Designing a Nanobody Against a DUF86 Domain-Containing Protein

How can a binder grip a helical surface where acidic side chains lie among greasy ones? Covering nonpolar patches is rewarding, but stripping water from nearby charges is costly unless they gain partners. A DUF86 domain-containing protein from Methanomicrobiales poses this problem for a nanobody.

Target sequence: MNSRDVAYLKHILEAISYIEDFSEKIGSADELKSHPLERAGIERMLTIIGEAAKNISPDMRKEFSNLPWREITGMRDKIMHHYFGVDYEAVYETVIHDIPELKKEIAGILKELEK

Starting nanobody: QVQLVESGGGLVQAGGSLRLSCAASGNISSIYSMGWYRQTPGSQRELVATIGYGFDGSAGNTNYVDSVKGRFTISGDNAKNTVYLQMSSLKPEDTAVYYCNLRPKSAPFDLGDRYWGQGTQVTVSS

All structures here are computed, as is every verdict on whether binding rises, falls or holds; nothing is measured. Numbering runs sequentially along each chain and follows no antibody scheme. Each substitution is made in the binder and compared with the baseline, the best design so far.

1. If you try F109Y in CDR3, what do you anticipate for binding? A predicted decline. The phenylalanine nestles among target E71, I72, M75, T94, D98 and L102, and its backbone hydrogen-bonds to D98. The mutant cannot be placed reliably, but this partly greasy pocket may have no room or partner for a hydroxyl.

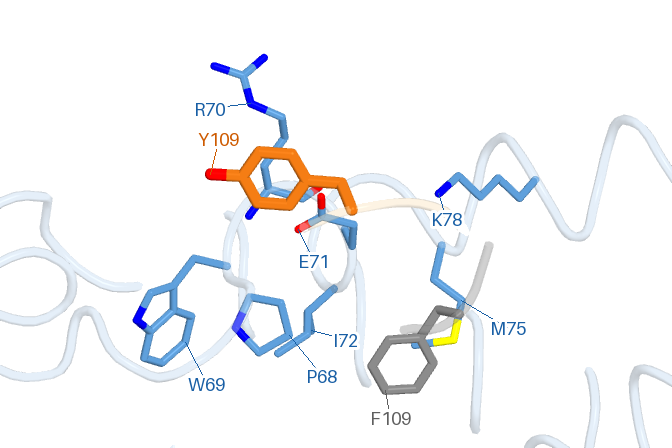
F109Y laid onto the earlier pose near target E71, I72 and M75, with the old side chain gray, the new one orange and target residues blue. Here and below, any dashes link polar atoms that lie close in one sampled model; the text follows the consensus of the predictions, so the two can differ.

2. Is the interaction likely to be reinforced by D110F? Yes, it is predicted to strengthen. The CDR3 aspartate only grazes target K78, whereas phenylalanine lies against L46, K78, I79, A90 and V91, probably covering nonpolar surface that a carboxylate cannot use. Binder L47 also gains a backbone hydrogen bond to target E89, and binder P108 meets target E71. D110F joins the baseline.

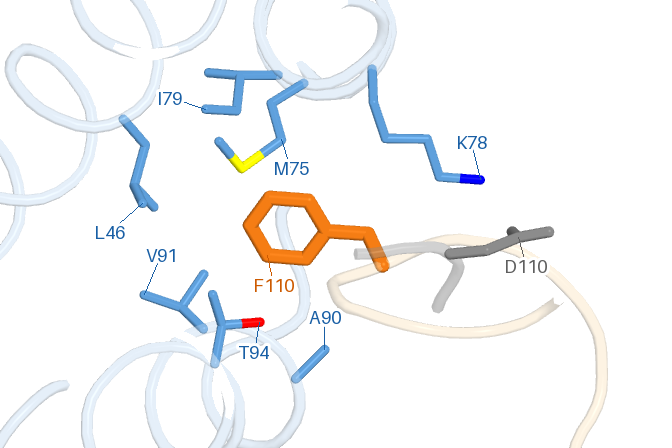
D110F with target L46, K78, I79, A90 and V91.

3. Is the K105V mutant an improvement over the baseline? No, it is a predicted step backward. Neither side chain at this CDR3 position holds steady contact with the target. Binder F110 gains target M75, but binder Y32, R103 and F109 lose packing against target H97, E93 and T94, respectively. Branched valine may alter the loop's shape.

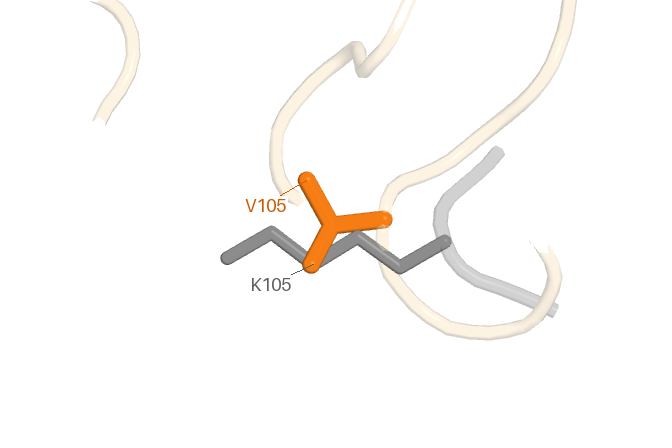
K105V, with no target residue close enough to draw.

4. Could S33D weaken the interaction? Yes, it likely weakens it greatly. The small CDR1 serine rests against target H97, and the mutant has no dependable pose. Aspartate would bring negative charge close to target E93 and D98, so repulsion is a plausible cause.

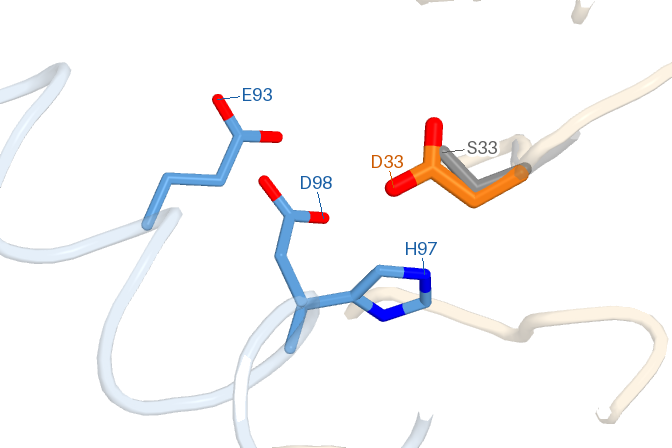
S33D laid onto the earlier pose, with target E93, H97 and D98.

5. In brief, what is the expected effect of D56N? Binding is expected to stay about the same. The CDR2 aspartate has no lasting target contact, while asparagine hydrogen-bonds to target N66 and E105; binder F110 meanwhile loses target V91. The new bonds may merely replace bonds to water. The baseline keeps D56.

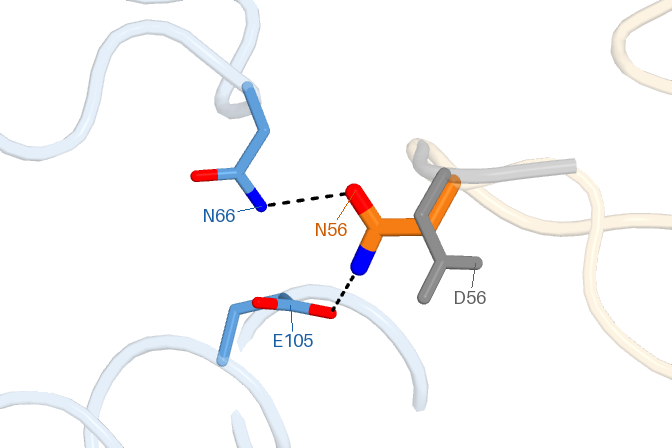
D56N with target N66 and E105.

6. What would you anticipate from T50K? A steep predicted decline. This CDR2 threonine both touches target H97 and hydrogen-bonds to it. With lysine, no trustworthy pose emerges. A long, charged side chain probably fits this close contact poorly, even on an acidic surface.

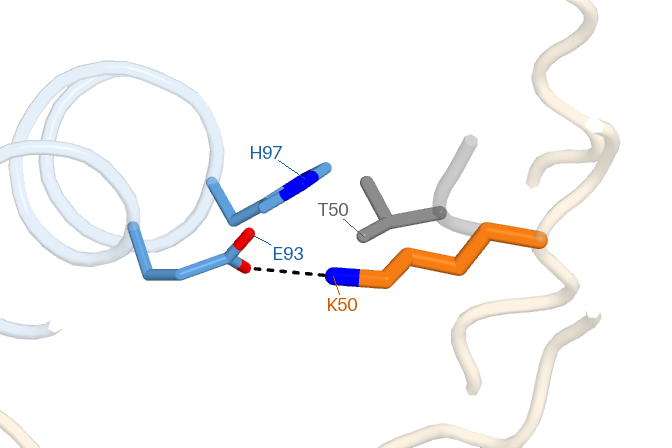
T50K with target E93 and H97.

7. Is F55Q likely to reinforce binding? No, it likely undermines it severely. The CDR2 ring lies across target P68, E101 and E105, and the mutant's placement is uncertain. Flexible, polar glutamine presumably cannot replace a broad face resting on proline and the carbon stems of the glutamates.

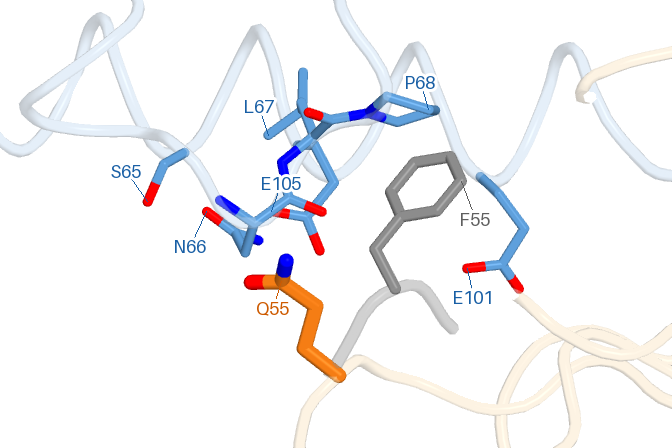
F55Q laid onto the earlier pose, with target P68, E101 and E105.

8. Does Y32K improve on the baseline? No, it is a large predicted step backward. The CDR1 tyrosine presses against target H97 and D98 and hydrogen-bonds to D98. Lysine could in principle pair with that acid, yet it yields no reliable pose, suggesting that the ring's shape matters more than added charge.

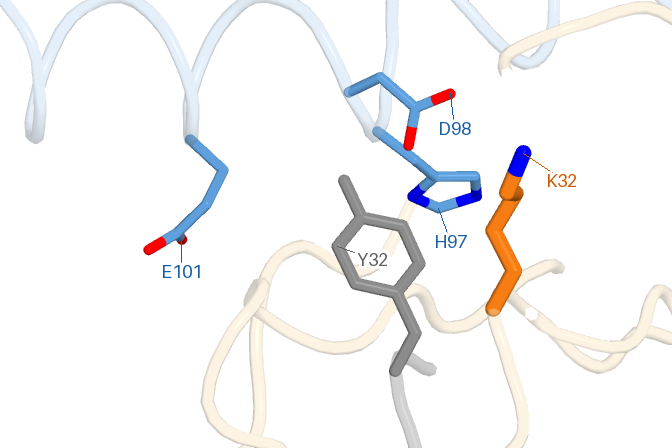
Y32K with target H97, D98 and E101.

9. Could R103I weaken the interaction? Yes, the predicted loss is large. This CDR3 arginine leans on target E93 and forms salt bridges with both E93 and D98. The mutant's pose is unresolved, but isoleucine would probably cover these acids without balancing their charge.

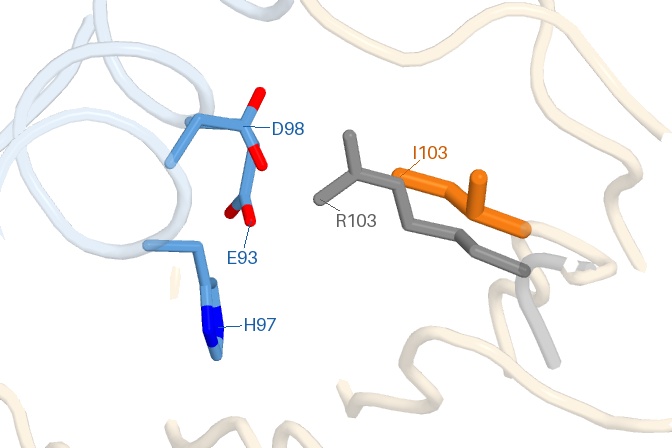
R103I with target E93, H97 and D98.

10. What effect is expected from L111I? It is expected to enhance binding. In CDR3, leucine and isoleucine both rest against target E71 and K78, so the contacts do not explain the gain. Branching nearer the backbone may improve the fit or steady the loop. L111I is carried forward alongside D110F.

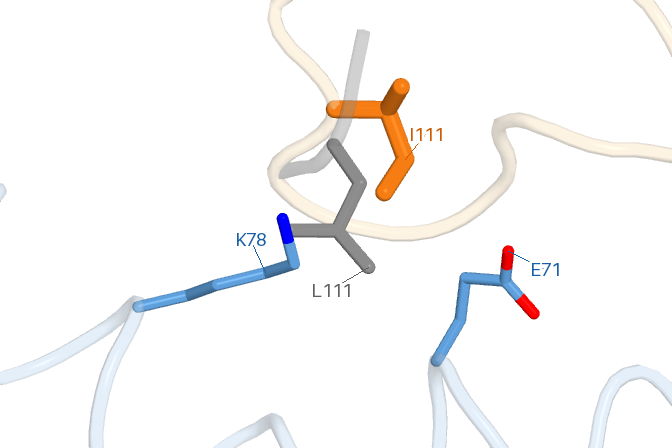
L111I with target E71 and K78.

11. If you try I51L, what do you anticipate? A predicted decline. Either residue at this CDR2 position only brushes target H97. Elsewhere, binder L47 loses packing against target E93, and binder F110 against target K78, hinting that isoleucine helps by supporting the nanobody's own structure.

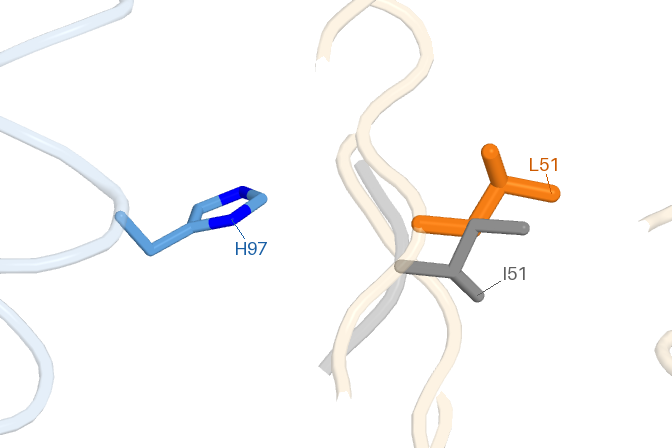
I51L with target H97.

12. Is the interaction likely to be reinforced by S106L? No, it is likely undermined. The CDR3 serine scarcely reaches target E71, while leucine contacts I72, M75 and D98 and makes a backbone hydrogen bond to D98. However, the pose shifts. Binder G52 and F109 gain contacts with target H97 and I79, respectively, but binder Y32 loses packing on target D98, and binder L47 loses its hold on target E89 and E93. Leucine may be competing for the pocket F109 already fills.

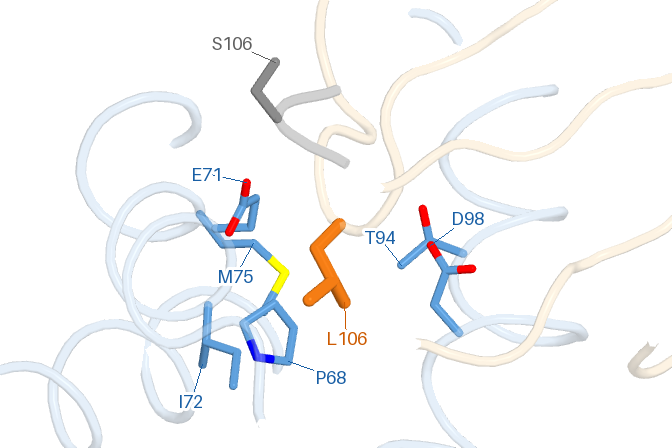
S106L with target I72, M75 and D98, the old binder laid onto the new pose.

13. With L111I in place, is K105V an improvement? No, it is a large predicted step backward. Again, neither side chain steadily touches the target. Binder N63 loses a hydrogen bond to target H97, and binder P108 leaves target E71. The effect seems indirect, and these changes do not clearly explain its size.

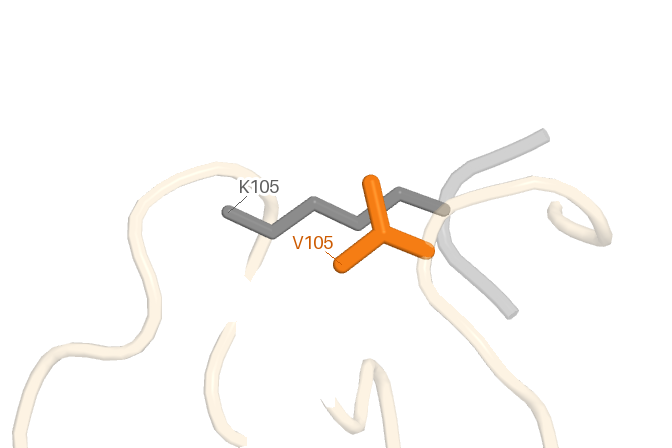
K105V, with no target residue near enough to show.

14. Could P108A weaken the interaction? Unlikely; it is predicted to strengthen it. The CDR3 proline sits against target P68 and E71, whereas alanine only skims these and D98. Binder K105, however, now reaches target P68 and hydrogen-bonds to the backbone of target N66. Removing the rigid ring may let the loop settle more favorably. P108A enters the baseline.

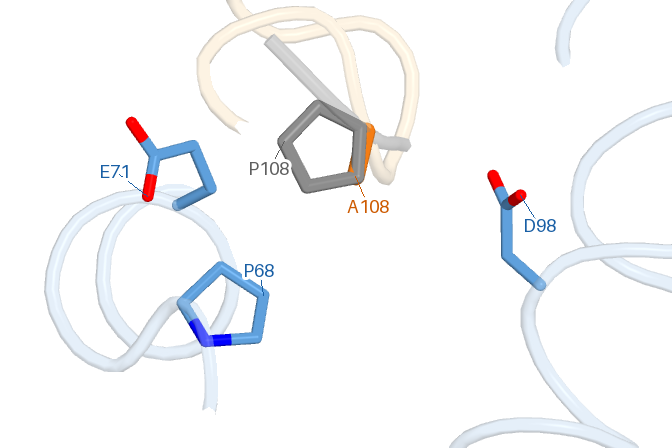
P108A with target P68, E71 and D98.

15. What is the expected effect of K105V on this baseline? It is expected to diminish binding. Valine keeps the contact with target P68 but cannot make lysine's hydrogen bond to the N66 backbone. That is probably only part of the reason, since valine also fares poorly when the bond is absent; loop shape or positive charge may matter throughout.

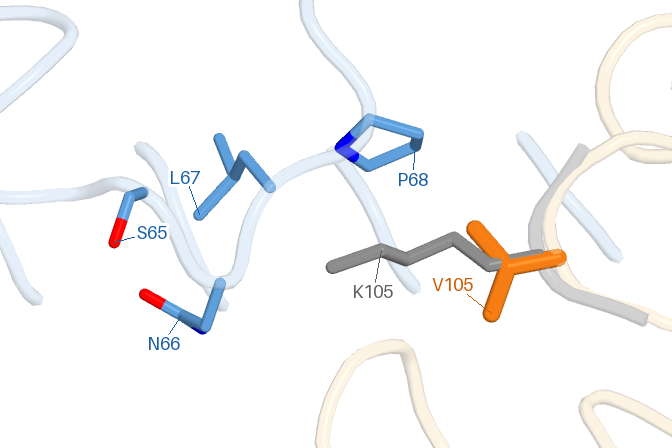
K105V with target N66 and P68.

16. What would you now anticipate from D56N? Essentially no predicted change. Aspartate sits near the like charge of target E105, while asparagine hydrogen-bonds to E105 and N66, and binder K105 gains a bond to the target S65 backbone. Binder E46, though, approaches target D30, a possible repulsion that may offset these gains. The baseline keeps D56.

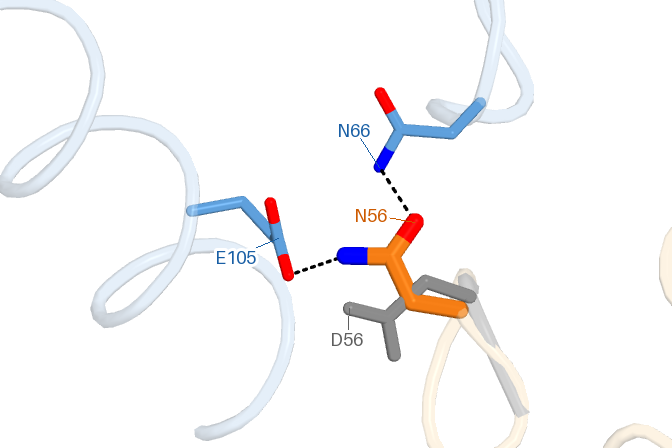
D56N with target N66 and E105.

The best design overall combines P108A+D110F+L111I. It is predicted to bind far better than the starting nanobody, and its interface is modelled with confidence.

Final nanobody: QVQLVESGGGLVQAGGSLRLSCAASGNISSIYSMGWYRQTPGSQRELVATIGYGFDGSAGNTNYVDSVKGRFTISGDNAKNTVYLQMSSLKPEDTAVYYCNLRPKSAAFFIGDRYWGQGTQVTVSS

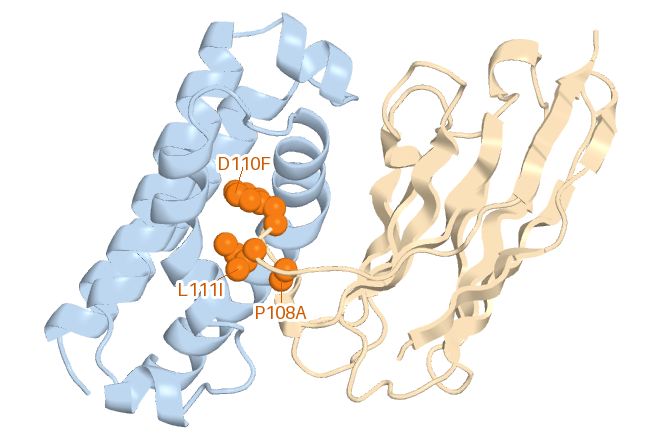
The final complex, with the target pale blue, the binder pale orange and side chains that differ from the start as orange spheres.

What does this target want from a binder? The predictions favor two neighboring phenylalanines in CDR3: F109 in the pocket formed by target I72, M75, T94 and L102, and F110 against target M75, K78, I79 and A90. Around them, they favor isoleucine at binder 111, small residues at 106 and 108, and lysine at 105. Binder F55 supplies another ring over target P68.

Target E93, H97 and D98 call for well-fitted polar partners: arginine at binder 103, tyrosine at 32, and compact hydroxyl side chains at 33 and 50. Binder Y37 and R114 also engage E93, and L47 rests on target Y92 and I96, though these positions are untested. Binder 56 accepts aspartate or asparagine, while 51 prefers isoleucine to leucine.

The predictions argue against a hydroxyl on the ring at 109, an acid at 33, lysine at 32 or 50, glutamine at 55, isoleucine at 103, valine at 105, and added bulk at 106, whose new contacts come at the expense of existing ones.